Minibinder mutations at the surface of a fungal cofilin

The target was cofilin, an actin-binding protein, from the fungal family Lichtheimiaceae. The binding site was a largely hydrophobic patch on its helices, bordered by a strand, loops and several charged side chains. No binding was measured in this work, and all structures and outcomes described here came from structure prediction.

Target sequence: MYHRDVLNCAMPTSGFTIHQECHEQLEKLKLGKGGIKYIVFKINDDYDQVLVDQVGSNEEGYYDNFLSCLPPKAPRYAVLDLEFKVPNDPDHLTKRKFIFFAWSPDECSVKEKMVHALNLRAFRRLFIGSSVHIQGADVSDFDLEKVIKKACSPTAED

Starting minibinder, 63 residues: EKEKDSFSINFNFSEEQLEEFLELREYIRKYSDDIKKIIVKKIKKDGKKYYKATIIFYDDDED

In the starting model, the binder's first strand made backbone hydrogen bonds to cofilin Q135 and laid I9 and F11 against the helical patch. Its first helix covered cofilin V110, M114, L118 and M11, while F57 and the following loop met cofilin R121. Each round mutated the parent sequence, meaning the best design up to that point, and was judged against it.

Round 1 tried F11N, which was expected to reduce affinity greatly. In the binder's first strand, F11 had rested on cofilin K113 and M114. With asparagine there, no reliable pose emerged, so new contacts could not be assigned. A small polar amide probably could not replace an aromatic ring lying against methionine and the hydrocarbon stem of a lysine. F11 was retained.

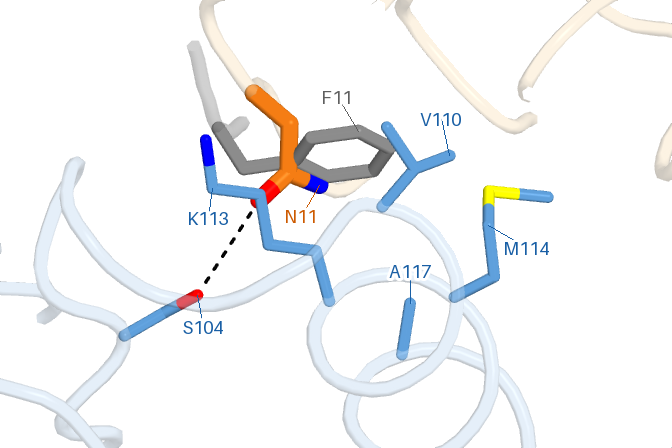
F11N near cofilin S104, V110, K113, M114 and A117, with the old side chain in gray, the new one in orange and target residues in blue. Each close-up shows one of several predicted models, with close polar atoms joined by dashes; only those that persist from model to model count as bonds in the text.

In round 2, Y58W was predicted to be harmless but no improvement, and the parent sequence stood. This loop residue made a backbone hydrogen bond to cofilin R121 both before and after the mutation. A main-chain interaction need not depend on which aromatic ring is attached, which may explain the indifference.

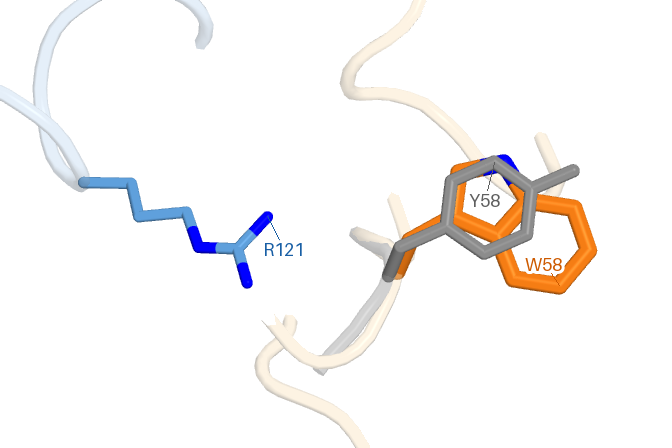
Y58W beside cofilin R121.

Round 3 introduced Q17E in the first helix, and the mutant was predicted to bind more tightly. Glutamine had simply leaned on cofilin V110. Glutamate kept that contact and added a hydrogen bond to the backbone of the same residue. The two side chains are nearly the same size, but a carboxylate is a stronger acceptor for a backbone NH, a plausible source of the gain. Q17E was carried forward.

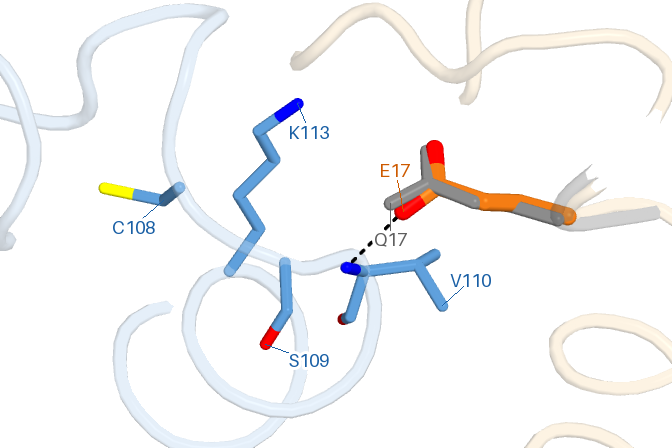
Q17E with cofilin C108, S109, V110 and K113.

I28A, further along that helix, was computed to be favorable in round 4. Isoleucine had touched cofilin M11, M114 and L118, of which alanine reached only L118. Meanwhile, binder F11 gained a contact with cofilin A117. Losing hydrophobic contacts does not by itself explain an improvement. The smaller residue may have let the binder settle more closely, and alanine also suits a helix better than a beta-branched residue does. I28A joined the parent sequence.

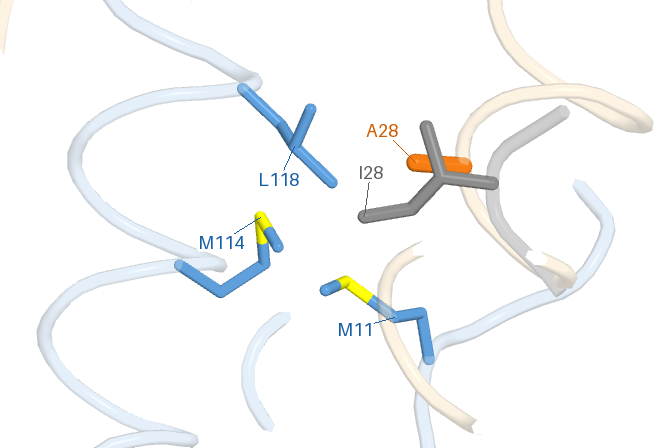
I28A facing cofilin M11, M114 and L118.

Round 5 tested Y27H at the neighboring position and left predicted affinity about the same. Tyrosine had lain against cofilin V6, A10 and M11 and hydrogen bonded to the backbone of cofilin P12. The shorter histidine kept only the M11 contact. Elsewhere, binder I55 met cofilin M114, and binder F7 left cofilin R124. These changes may have offset one another, though the contacts gave no clear explanation. Y27 stayed.

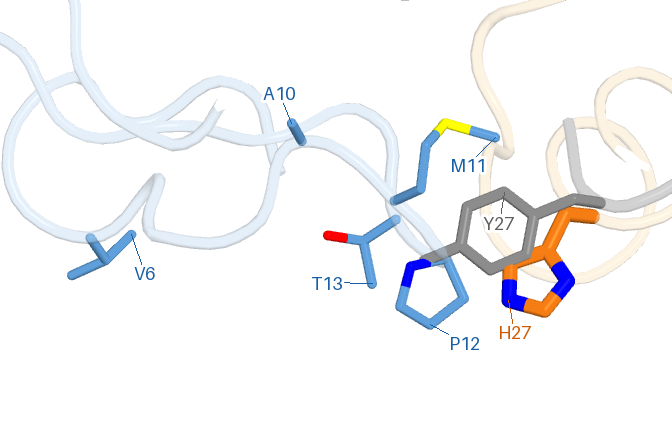
Y27H among cofilin V6, A10, M11, P12 and T13.

With E17M in round 6, the binder was predicted to bind more weakly. Methionine still rested on cofilin V110, but glutamate's hydrogen bond to that residue's backbone was gone. Together with the earlier glutamine, this suggested that the polar bond added something that packing alone did not. The mutation was dropped.

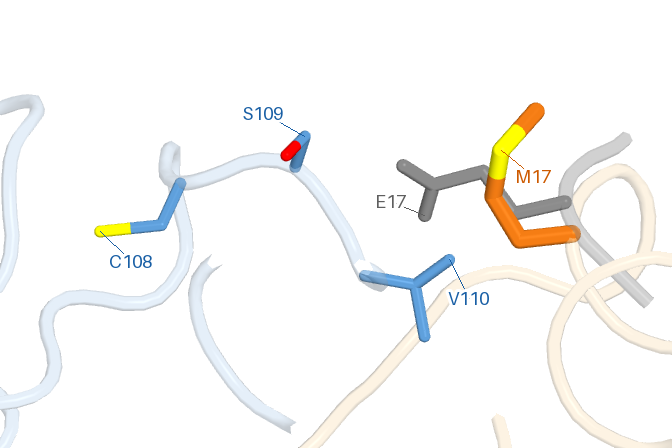
E17M next to cofilin C108, S109 and V110.

Round 7 made F21L in the first helix, a change computed to be strongly unfavorable. Leucine touched cofilin V110 and M114 just as phenylalanine had, so the contact partners did not account for the loss. The broad, flat ring may have filled the space better or supported the binder's own fold. F21 was kept.

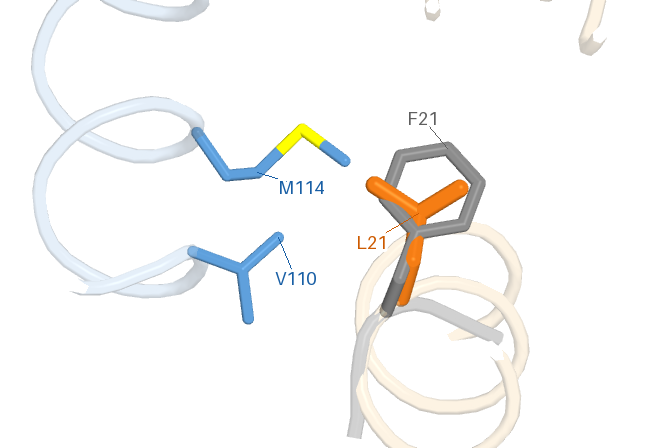
F21L against cofilin V110 and M114.

E17P followed in round 8 and was predicted to be very harmful. Glutamate's packing and hydrogen bond at cofilin V110 both disappeared, proline found no consistent partner, and the binder took up a different pose. Proline has no backbone NH and restricts the chain, so it may have disturbed the helix as well as removing the carboxylate. E17 remained in the parent sequence.

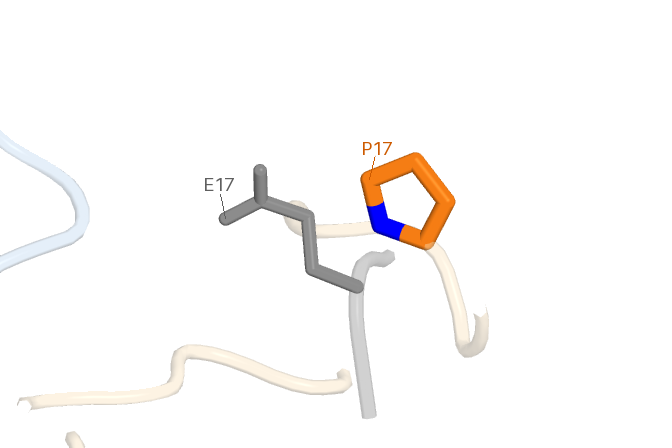
E17P, with the old binder superimposed on the new pose and no cofilin residue near enough to draw.

In round 9, S32Y was expected to enhance affinity. Serine, in the loop after the first helix, had made no lasting contact with the target. Tyrosine reached cofilin L118 and N119 and hydrogen bonded to the latter, and a salt bridge also appeared between binder K45 and cofilin D106. A ring tipped with a hydroxyl seemed well matched to a spot where a leucine adjoins a polar amide. The parent sequence now carried Q17E+I28A+S32Y.

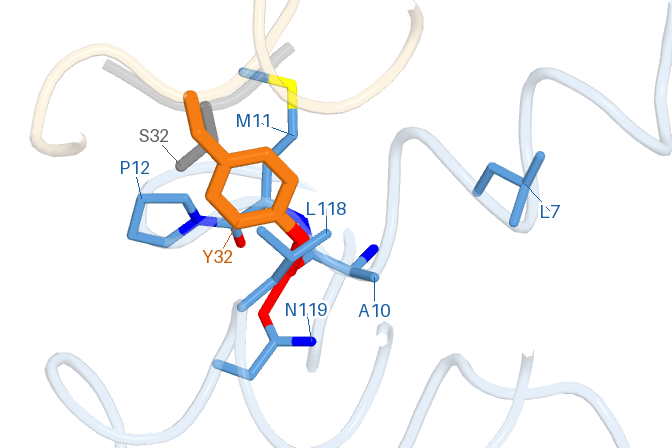
S32Y with cofilin L7, A10, M11, P12, L118 and N119.

Round 10 tried D60E in the C-terminal loop, and it was computed to be neutral. Although D60 had formed salt bridges in the starting model, it had no stable partner in the parent sequence. The longer glutamate paired with cofilin R121, while binder D34 lost its contact with that arginine. The mutation may have traded one exposed interaction for another, and it was not adopted.

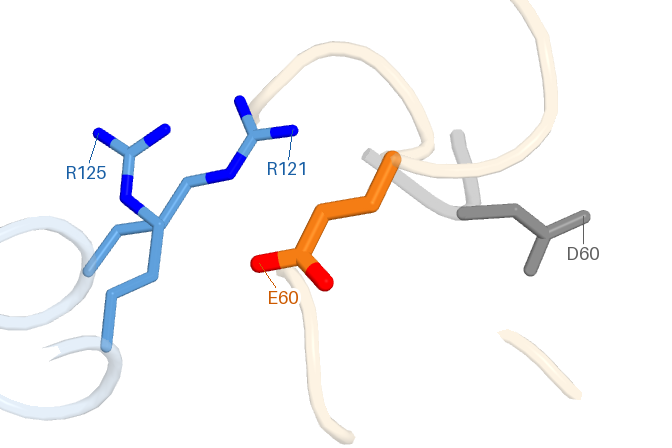
D60E near cofilin R121 and R125, with the old binder superimposed on the new pose.

The combination R25K+Y31N+D63Q made little difference to predicted affinity in round 11. In the first helix, position 25 grazed cofilin M114 as either arginine or lysine, and position 31 exchanged a faint contact with cofilin R4 for one with cofilin T13. At the C terminus, position 63 lost its marginal contacts with cofilin R121 and R125. Binder D34 again parted from cofilin R121. All three mutated positions were peripheral, which fitted the outcome, although their separate effects were unknown. None of the mutations was kept.

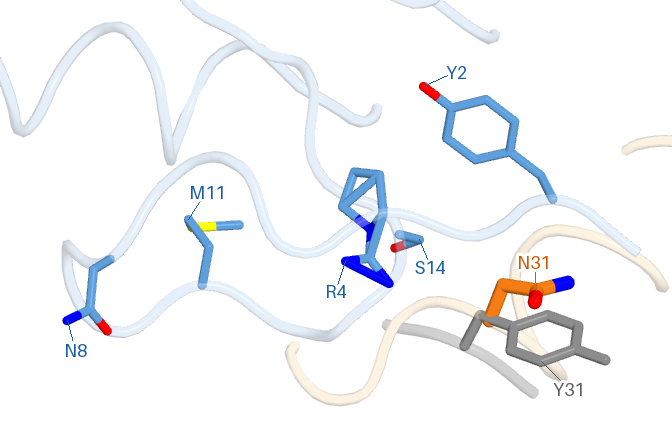
Y31N with cofilin Y2, R4, N8, M11 and S14.

Round 12 shortened a loop residue with I35A, and the mutant was predicted to bind about as tightly as before. Isoleucine had sat against cofilin L118, which alanine only brushed. Binder D59 gained a salt bridge to cofilin R121, while the one between binder K45 and cofilin D106 was lost. With binder A28 and Y32 also covering cofilin L118, the isoleucine may have been partly redundant. The parent sequence was unchanged.

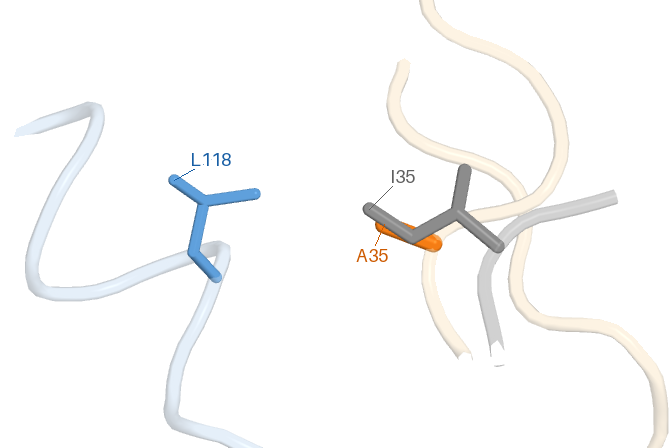
I35A beside cofilin L118.

F11Q, in round 13, was predicted to bind far more weakly. Phenylalanine had spanned cofilin K113, M114 and A117, whereas glutamine touched only the lysine. Although longer than the asparagine tried earlier, it still offered a polar amide to a mostly nonpolar surface, the likely reason for the loss. It was discarded.

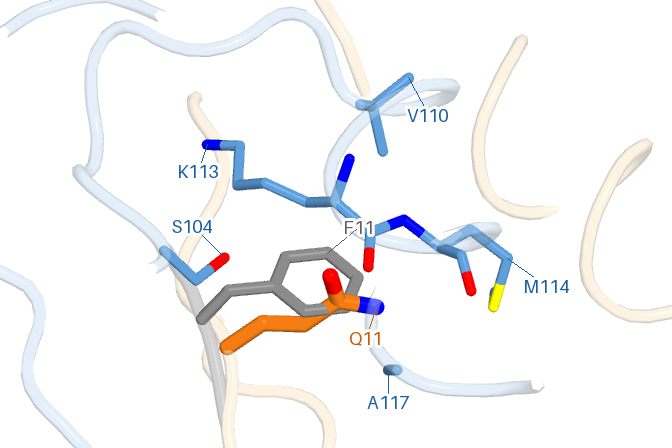
F11Q among cofilin S104, V110, K113, M114 and A117.

Round 14 tested E62G, which was expected to leave affinity essentially unchanged. Neither glutamate nor glycine engaged the target consistently from this spot in the C-terminal loop, so there was apparently little to gain or lose. E62 stayed.

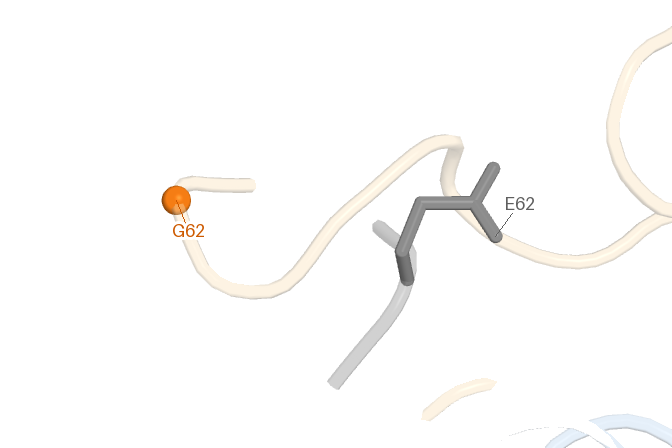
E62G, with the old binder superimposed on the new pose and no cofilin residue within drawing range.

Round 15 combined F11Y+F13L+Y32K, and the set was computed to be highly unfavorable. In the first strand, Y11 kept contact with cofilin K113 and A117 and hydrogen bonded to their backbones and to cofilin H116. It also reached cofilin S104 but left cofilin M114. L13 gave up phenylalanine's contact with cofilin V110 and only skimmed cofilin K113. In the loop, K32 touched cofilin L118 and bonded to its backbone, but lost tyrosine's interactions with cofilin N119.

The effects spread further. Binder E17 swapped its bond to the cofilin V110 backbone for a salt bridge with cofilin K113, binder F57 replaced I9 against cofilin A117, and binder K45 separated from cofilin D106. The new polar contacts apparently did not make up for the disturbed packing, but no single mutation could be blamed. All three were dropped.

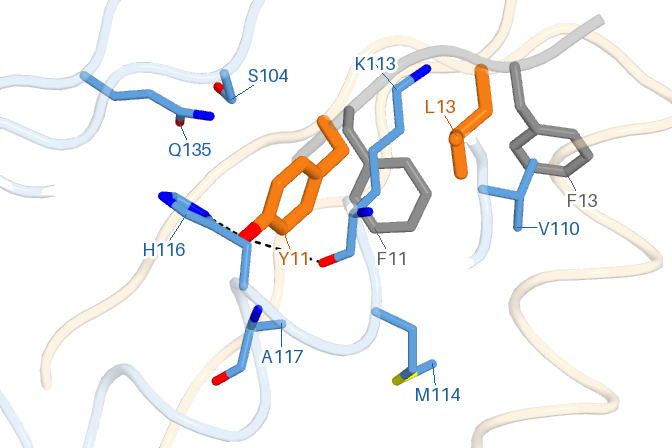
F11Y and F13L with cofilin S104, V110, K113, M114, H116, A117 and Q135.

Round 16 combined F7P+N12P+E23W, and the set was predicted to be helpful. In the N-terminal loop, P7 lost phenylalanine's contact with cofilin R124. In the first strand, binder P12 gave up asparagine's hydrogen bond to cofilin D106 but still rested on that residue and kept the backbone bond to cofilin K113. In the first helix, W23 reached cofilin L7, where glutamate had had no regular partner. The pose shifted, taking binder I9 and N10 away from cofilin Q135 and removing the packing of binder D34 against cofilin R121. New hydrophobic burial by tryptophan or stiffening by the prolines might have outweighed these losses, but the mutations were not tested separately. All three were carried forward.

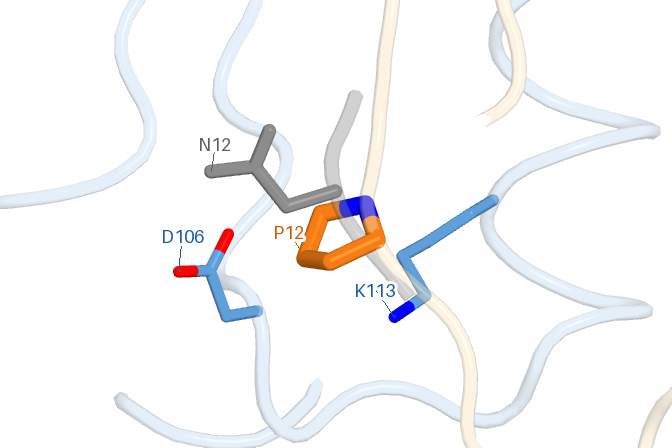
N12P next to cofilin D106 and K113.

The best design overall was therefore F7P+N12P+Q17E+E23W+I28A+S32Y. It was predicted to bind far more tightly than the starting minibinder, and its interface was modelled with confidence.

Final sequence: EKEKDSPSINFPFSEEELEEFLWLREYARKYYDDIKKIIVKKIKKDGKKYYKATIIFYDDDED

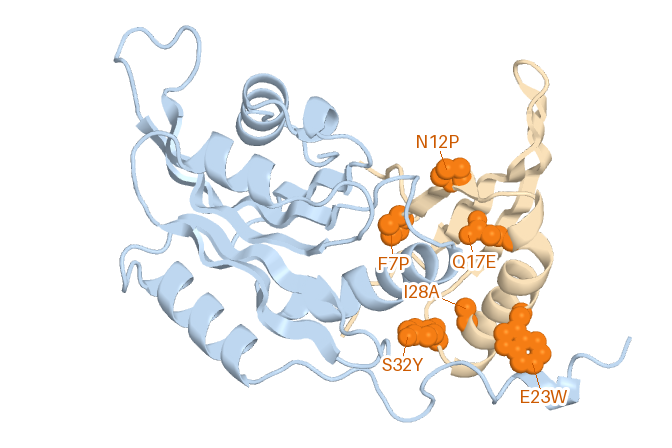
The whole final complex, with cofilin in pale blue, the binder in pale orange and the side chains that differ from the start as orange spheres.

Taken together, the predictions favored a binder that covered cofilin V110, M114 and A117 with nonpolar side chains. Phenylalanine at binder positions 11 and 21 had the strongest support, with I9, F13 and L24 completing that surface in the model. At its edges, the predictions preferred glutamate at 17, bonded to the backbone of cofilin V110, a small alanine at 28, and tyrosine at 32 against cofilin L118 and N119. Tryptophan at 23 and prolines at 7 and 12 were favored only as a group. The mutations tried at binder positions 27 and 35 and in the C-terminal loop made little difference, even when they added a salt bridge to cofilin R121. The changes to avoid, according to the predictions, were polar amides at 11, leucine in place of the ring at 21, and methionine or especially proline at 17.